Researcher: The target is a bacterial cupin type-2 domain-containing protein.

Target sequence: MKLFDLQEFAKFGSDKPFRELLFDSPNLRVLNFNFEPGQEMPVHSHPGDSEVALLILEGEGMFTGGAQDVPARAGVLQIMPVSQPHGLKAKTRLRLLVFIAPTL

Starting nanobody, numbered sequentially rather than by antibody convention: QVQLVETGGGLVQAGGSLRLSCATSGFDLDDYIAGWYRQAPGKERELVASISEGGSARYADSVKGRFTISRDNAKNTISLEMNSLKPDDTAVYYCNILDAFGYGPSNWGQGTQVTVSS

Computed backbone of the complex, before any changes:
Amino acid sequence: MKLFDLQEFAKFGSDKPFRELLFDSPNLRVLNFNFEPGQEMPVHSHPGDSEVALLILEGEGMFTGGAQDVPARAGVLQIMPVSQPHGLKAKTRLRLLVFIAPTL
Amino acid sequence: QVQLVETGGGLVQAGGSLRLSCATSGFDLDDYIAGWYRQAPGKERELVASISEGGSARYADSVKGRFTISRDNAKNTISLEMNSLKPDDTAVYYCNILDAFGYGPSNWGQGTQVTVSS
């Protein structure tokens, strides 16, 4: 069993989002991304059959990559195949949890 | 082409030390999260230690205080210093890297065997 208290992870980067790898097994990868206002995860896709989930822990921004940007705020969860375009723009200081399953 | 080559494994008595090295090529290591993983016989590969682009390290509870991950981006090298080794640390050790989005290369390296005798 692995237990993480994400409230203890509050590091931020000046140039680009700060990232930490929390868990990585063949079946599941978990990362934390932390954004200052205006930082982003550029729109990207990845070949393969895995799914990616983006959970906003704190802050506000926009999910990008689809036909229209979609509001992202604390408690919102977005799930899609890794092969579909996905990204995020932070409006405020924003904390994100990323799940990839199975791992790629 | 991304390549990762692990070295430094061997046979060591319990309480001993080893230093593993991961030589990377085909990319700019500066922009990647790096990790060391291990796989014991009959078990799934597990993350042992990771280090962010900015040098912040995290460790599995089983190795905290005994293992130290480091990176030398100028030399394209990721290292794992292992102290106070236990028989339970016996495994094949692998390094890997993750891109800006959390995706890794499709191929793992051959790994390096660490065997800790009692």

Modeller: Every structure and binding outcome here comes from computation, not from experimental measurement.

Researcher: Is predicted binding preserved, improved or reduced when the binder takes p.Ile33Val and p.Arg58Tyr?

Modeller: Greatly reduced, so the starting design remains the reference. In CDR1, valine still meets the target's Arg19. In CDR2, tyrosine keeps arginine's contacts with the target's Phe9, Glu20 and Leu22 and adds Phe4. These contacts don't explain the drop, and neither mutation can be singled out.

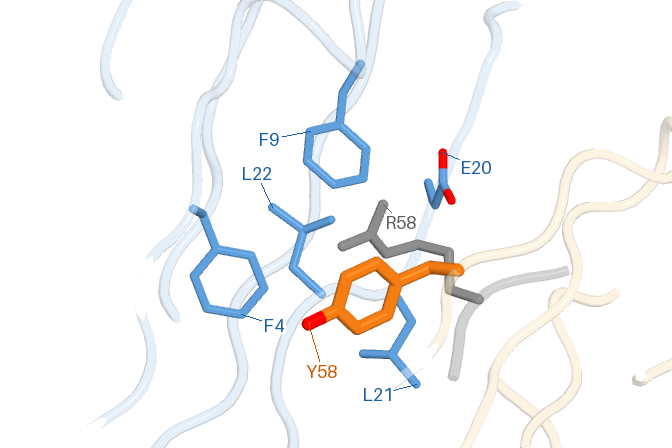
Binder p.Arg58Tyr near target Phe4, Phe9, Glu20 and Leu22, with the old side chain gray, the new orange and the target blue. Dashes in these pictures mark polar contacts in a single prediction; the text counts only contacts that most of the models share.

Researcher: True or false: p.Phe101Tyr would boost the binder's predicted affinity.

Modeller: False; it stays about level, and Phe101 remains. Either ring at this CDR3 position rests against the target's Met41, Pro42 and His44. Tyrosine's hydroxyl adds a hydrogen bond to the Pro42 backbone, which may only repay the cost of shedding water.

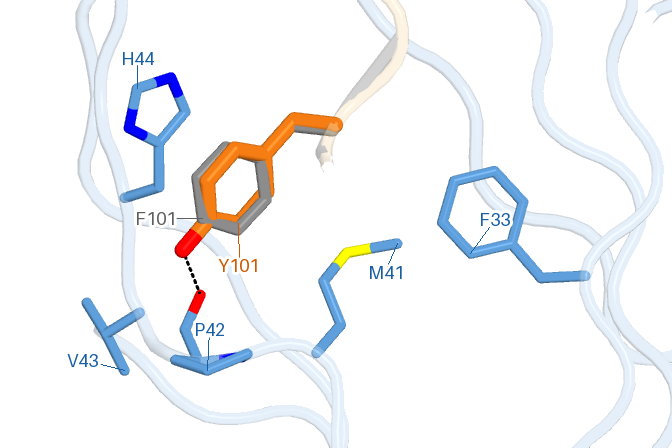
Binder p.Phe101Tyr with target Met41, Pro42 and His44.

Researcher: Does p.Ser50Leu make the nanobody a weaker binder in the model?

Modeller: Yes, weaker, so it is dropped. Ser50 in CDR2 touches the target's Leu21 and hydrogen-bonds to its backbone, whereas leucine offers only the touch. The binder's Arg58 gains polar contacts, but its framework Leu47 loses the target's Leu21 and Asp24, suggesting that the extra bulk unsettles the neighbours.

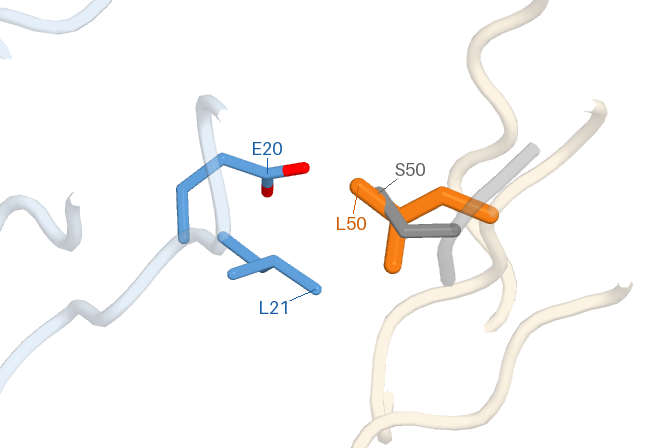
Binder p.Ser50Leu beside target Glu20 and Leu21.

Researcher: Evaluate the effect of p.Tyr32Trp with p.Ser52Leu on computed affinity.

Modeller: There is no discernible effect, and neither is kept. CDR1 position 32 only grazes the target's Arg19 with either ring. In CDR2, leucine settles against Arg19, which serine hardly reached, but the binder's Ser50 and Ser56 lose their hydrogen bonds to the target. Gains and losses may cancel.

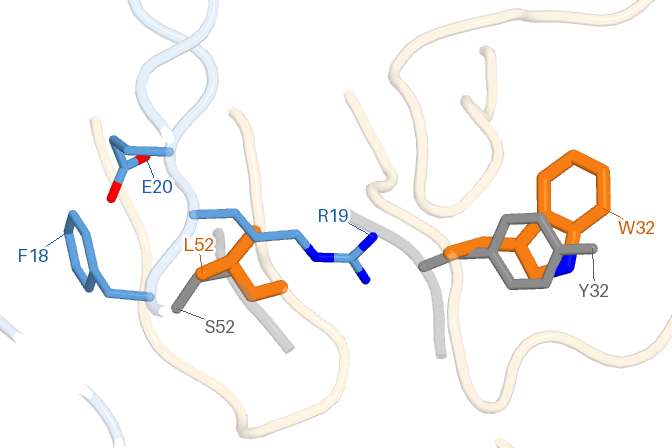
Binder p.Ser52Leu and p.Tyr32Trp with target Phe18, Arg19 and Glu20.

Researcher: Should p.Leu98Ile and p.Gly102Leu go into the affinity-maturation round together?

Modeller: No; the pair is predicted to undermine binding. Both sit in CDR3, where isoleucine keeps leucine's contacts with the target's Leu21 and Arg29. Leu102 reaches the target's His46 but gives up glycine's backbone hydrogen bond to Arg29, and the binder's Gly104 loses its bond to the target's Leu104. The loop may need glycine's flexibility at 102, though this candidate doesn't separate the mutations.

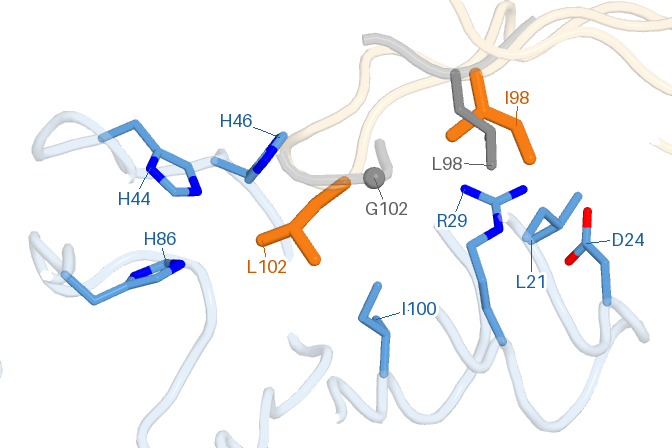
Binder p.Gly102Leu and p.Leu98Ile with target Leu21, Arg29 and His46.

Researcher: Is modelled binding preserved, improved or reduced following p.Arg58Thr?

Modeller: Preserved, and the reference stays as it is. Threonine gives up arginine's contacts with the target's Phe9, Glu20 and Leu22, and instead hydrogen-bonds to the Leu21 backbone. A long, positive side chain therefore seems dispensable here.

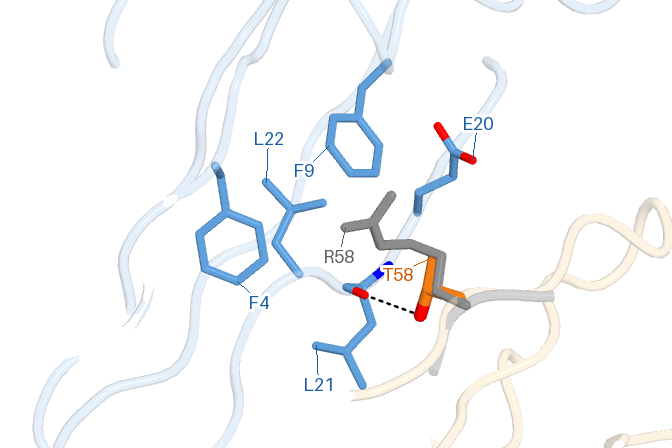
Binder p.Arg58Thr with target Phe9, Glu20, Leu21 and Leu22.

Researcher: True or false: p.Glu53Asn would raise computed affinity.

Modeller: True, it goes up, and this candidate becomes the reference. Glu53 in CDR2 forms a salt bridge with the target's Arg19. Asparagine instead lies against Arg19 and hydrogen-bonds to the backbone of both Pro17 and Arg19, while the binder's Asp31 takes over the salt bridge. Although backbone bonds from the binder's Asp99 and Gly104 disappear, a short amide seems to suit this exposed target backbone, with the arginine's charge still paired.

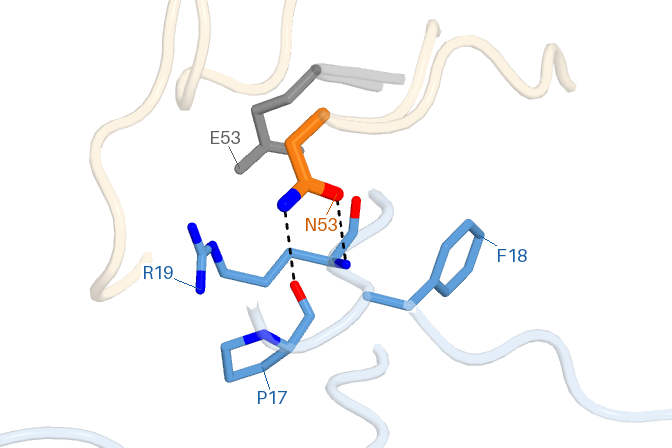
Binder p.Glu53Asn beside target Pro17, Phe18 and Arg19.

Researcher: Does p.Gly104Ser weaken predicted binding?

Modeller: No, it strengthens it, and Ser104 joins Asn53 in the reference. Glycine at this CDR3 position only brushes the target's Arg29, and serine only brushes Arg29 and Leu104, so the contacts don't account for the gain. Serine might steady the loop by limiting its backbone freedom.

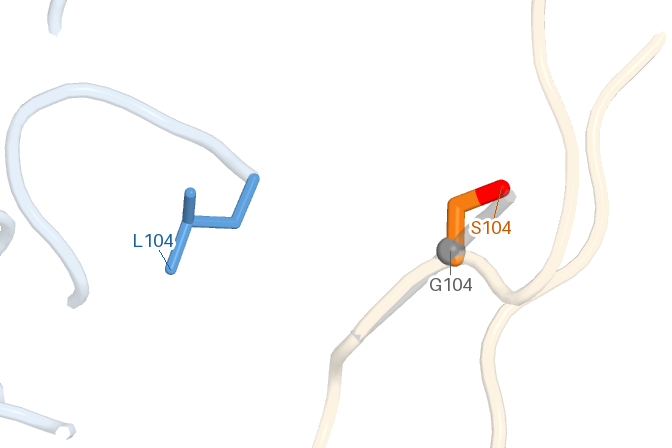
Binder p.Gly104Ser near target Leu104.

Researcher: What does p.Asn53Phe do to expected affinity?

Modeller: It decreases, so Asn53 stays. The ring meets the target's Lys16 but cannot supply the amide's hydrogen bonds to the Pro17 and Arg19 backbone. The binder's Ser50 and Ser52 also lose contacts, so a large hydrophobic group appears to disturb the fit of CDR2.

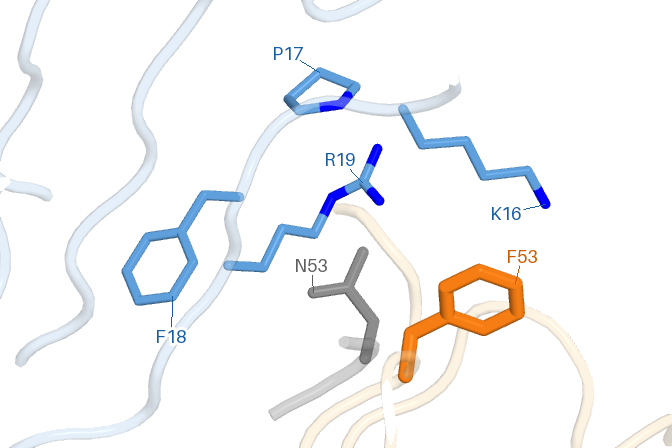
Binder p.Asn53Phe with target Lys16, Pro17 and Arg19.

Researcher: Does p.Ser52Ala belong in the maturation round?

Modeller: No; modelled binding suffers. In the reference, Ser52 touches the target's Phe18 and Glu20, while alanine keeps only Phe18. The binder's Asp31 also loses a backbone bond to Arg19. Since leucine was tolerated in an earlier pair, the issue may be alanine's short reach rather than a strict need for a hydroxyl.

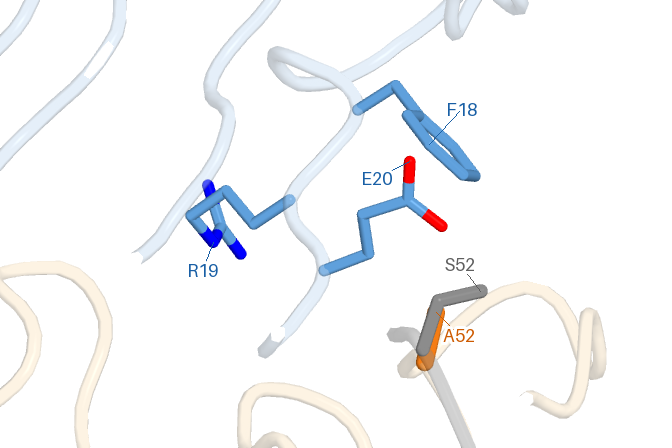
Binder p.Ser52Ala with target Phe18, Arg19 and Glu20.

Researcher: With p.Asn53Tyr, is predicted binding preserved, improved or reduced?

Modeller: Reduced, and the reference holds. Tyrosine lies against the target's Lys16 and Arg19 and retains a hydrogen bond to the Pro17 backbone, but not to that of Arg19. The binder's Ser50 also lets go of the target's Leu21. As with phenylalanine, a ring seems a poor substitute for the compact amide.

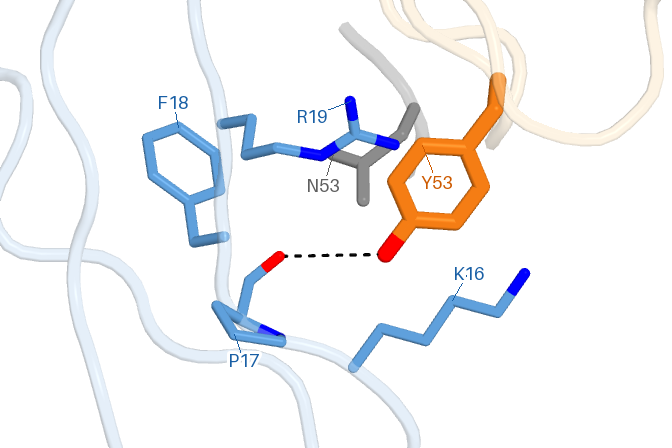
Binder p.Asn53Tyr beside target Lys16, Pro17 and Arg19.

Researcher: True or false: p.Leu98Trp would boost affinity in the model.

Modeller: False; it falls sharply, and the mutation is discarded. Tryptophan meets the same target residues as leucine, Leu21 and Arg29, while the binder's Ser50 loses its packing against Leu21. The indole may be too bulky against these strand residues, though the contact changes alone hardly explain so large a fall.

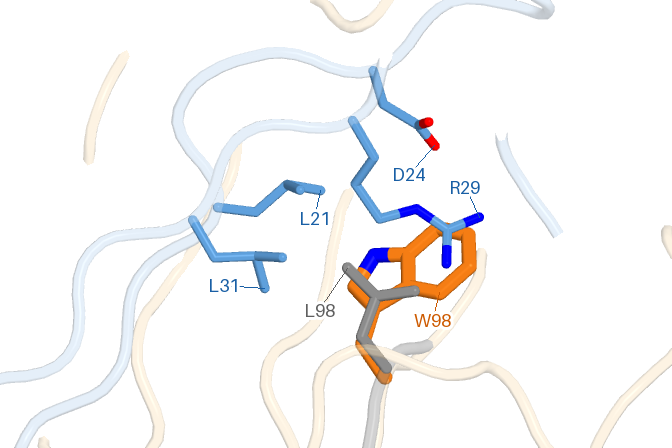
Binder p.Leu98Trp with target Leu21, Arg29 and Leu31.

Researcher: Do p.Leu98Ile and p.Tyr103Ile together make a weaker predicted binder?

Modeller: No, a stronger one, and both enter the reference. Ile98 keeps the target's Leu21 and Arg29 and adds Leu31, extending a hydrophobic contact. Also in CDR3, Ile103 keeps the target's His46 and Leu104 but gives up tyrosine's contacts with His44, Val82 and Ile100 and its hydrogen bond to His86. The binder's Ser104 now hydrogen-bonds to the target's Arg29, and its Ser56 to Glu20. The loop may seat better overall, but neither mutation can take the credit alone.

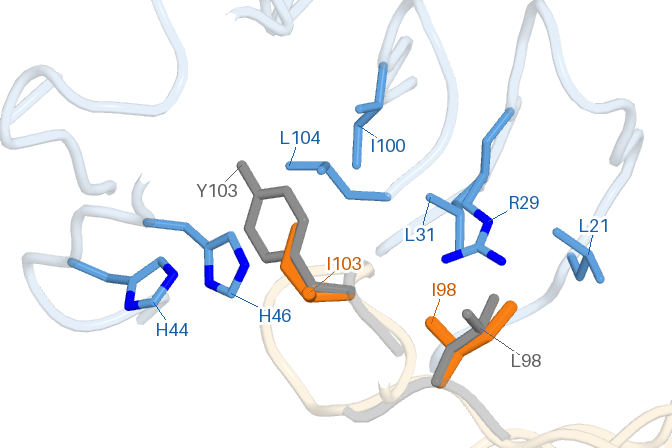
Binder p.Tyr103Ile and p.Leu98Ile with target Leu21, Arg29, Leu31, His46 and Leu104.

Researcher: Evaluate the effect of p.Ser50Val with p.Ser104Leu on computed affinity.

Modeller: It decreases steeply, so both serines stay. Valine touches the target's Leu21 as serine does. The binder's new leucine leans on the target's Arg29 and Leu104 but loses serine's hydrogen bonds to both, and the binder's Asp31 loses its salt bridge to Arg19. Trading polar links for hydrophobic bulk plausibly hurts, though either mutation could contribute.

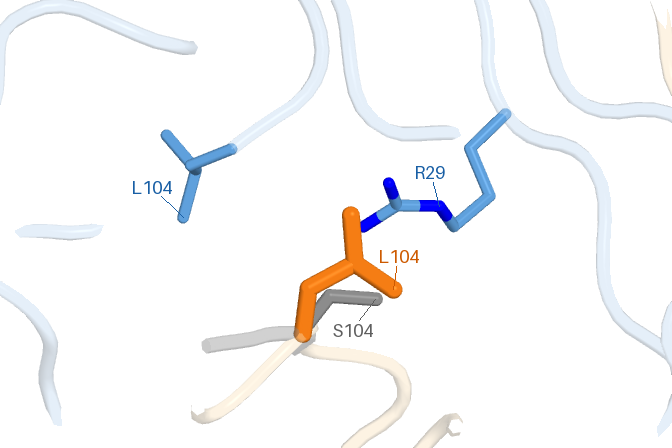
Binder p.Ser104Leu beside target Arg29 and Leu104.

Researcher: Should p.Asn53Glu be taken into maturation?

Modeller: No; it is predicted to weaken binding. Glutamate regains its salt bridge with the target's Arg19, but the hydrogen bonds to the Pro17 and Arg19 backbone vanish, and the binder's Asp31 loses Lys16 and Arg19. The two acids may compete for one arginine, which fits the earlier comparison.

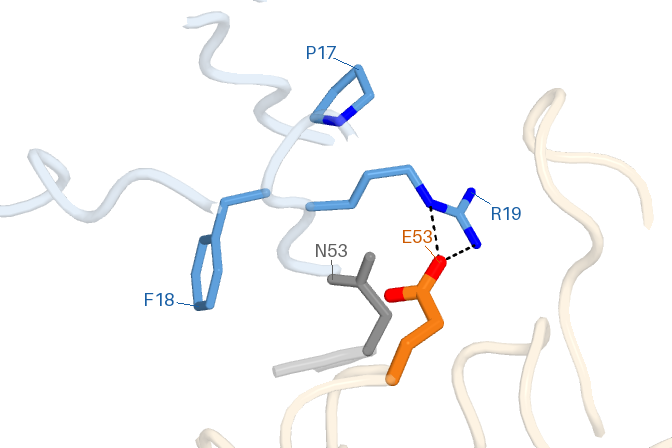
Binder p.Asn53Glu with target Pro17, Phe18 and Arg19.

Researcher: Is modelled binding preserved, improved or reduced following p.Asp31Glu and p.Ala100Trp?

Modeller: Greatly reduced, and neither is kept. In CDR1, Glu31 forms a salt bridge with the target's Lys16 in place of aspartate's with Arg19, which it holds by a backbone bond instead. In CDR3, Trp100 spreads across the target's Pro17, Arg19, Phe33, Met41 and Pro42 but loses alanine's backbone bond to Arg19. The binder's Asn53 also loses its hydrogen bonds. The pair seems to disrupt the network around Arg19 despite the added surface.

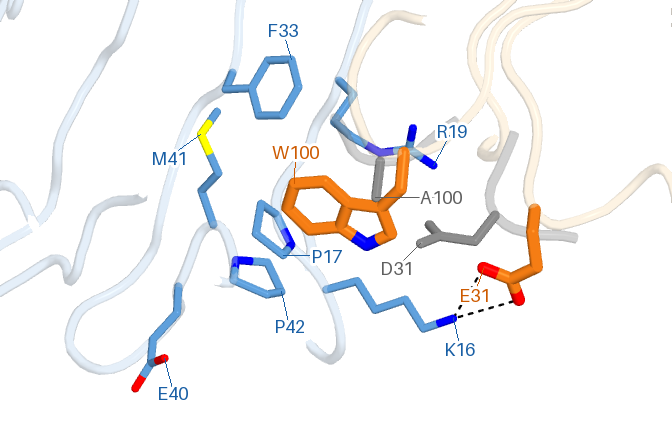
Binder p.Asp31Glu and p.Ala100Trp with target Lys16, Pro17, Arg19, Phe33, Met41 and Pro42.

Researcher: Which design comes out best overall?

Modeller: The one carrying p.Glu53Asn, p.Leu98Ile, p.Tyr103Ile and p.Gly104Ser. It is predicted to bind far better than the start, with a confidently modelled interface.

Final sequence: QVQLVETGGGLVQAGGSLRLSCATSGFDLDDYIAGWYRQAPGKERELVASISNGGSARYADSVKGRFTISRDNAKNTISLEMNSLKPDDTAVYYCNIIDAFGISPSNWGQGTQVTVSS

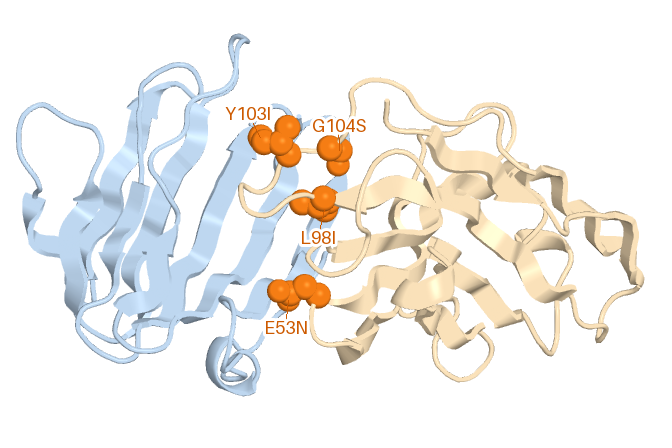
The final complex, with the target pale blue, the binder pale orange and the side chains that differ from the start as orange spheres.

Researcher: What does this target want from a binder?

Modeller: The predictions favor a polar network around the target's Arg19. The binder's Asn53 supplies a compact amide for the backbone, Asp31 pairs with the charge, and Ala100 adds a backbone bond. Acids at binder positions 30 and 31 also meet the target's Lys16, and serines at 50 and 52 fit against Leu21, Phe18 and Glu20.

In CDR3, they favor a medium aliphatic residue at 98 for the target's Leu21, Arg29 and Leu31, and a ring at 101 for Met41, Pro42 and His44. Isoleucine at 103, alongside Ile98, suits His46 and Leu104, while the binder's Gly102 and Ser104 hydrogen-bond to Arg29. Framework Tyr37 bonds to the target's Asp24, though no candidate varies it.

They disfavor rings or glutamate at binder position 53, leucine at 50, alanine at 52 and tryptophan at 98. Extra bulk at 100, 102 or 104 is also suspect, although it appears only in paired mutations. Overall, the predictions favor compact side chains that preserve the hydrogen-bond network over large ones that simply touch more of the target.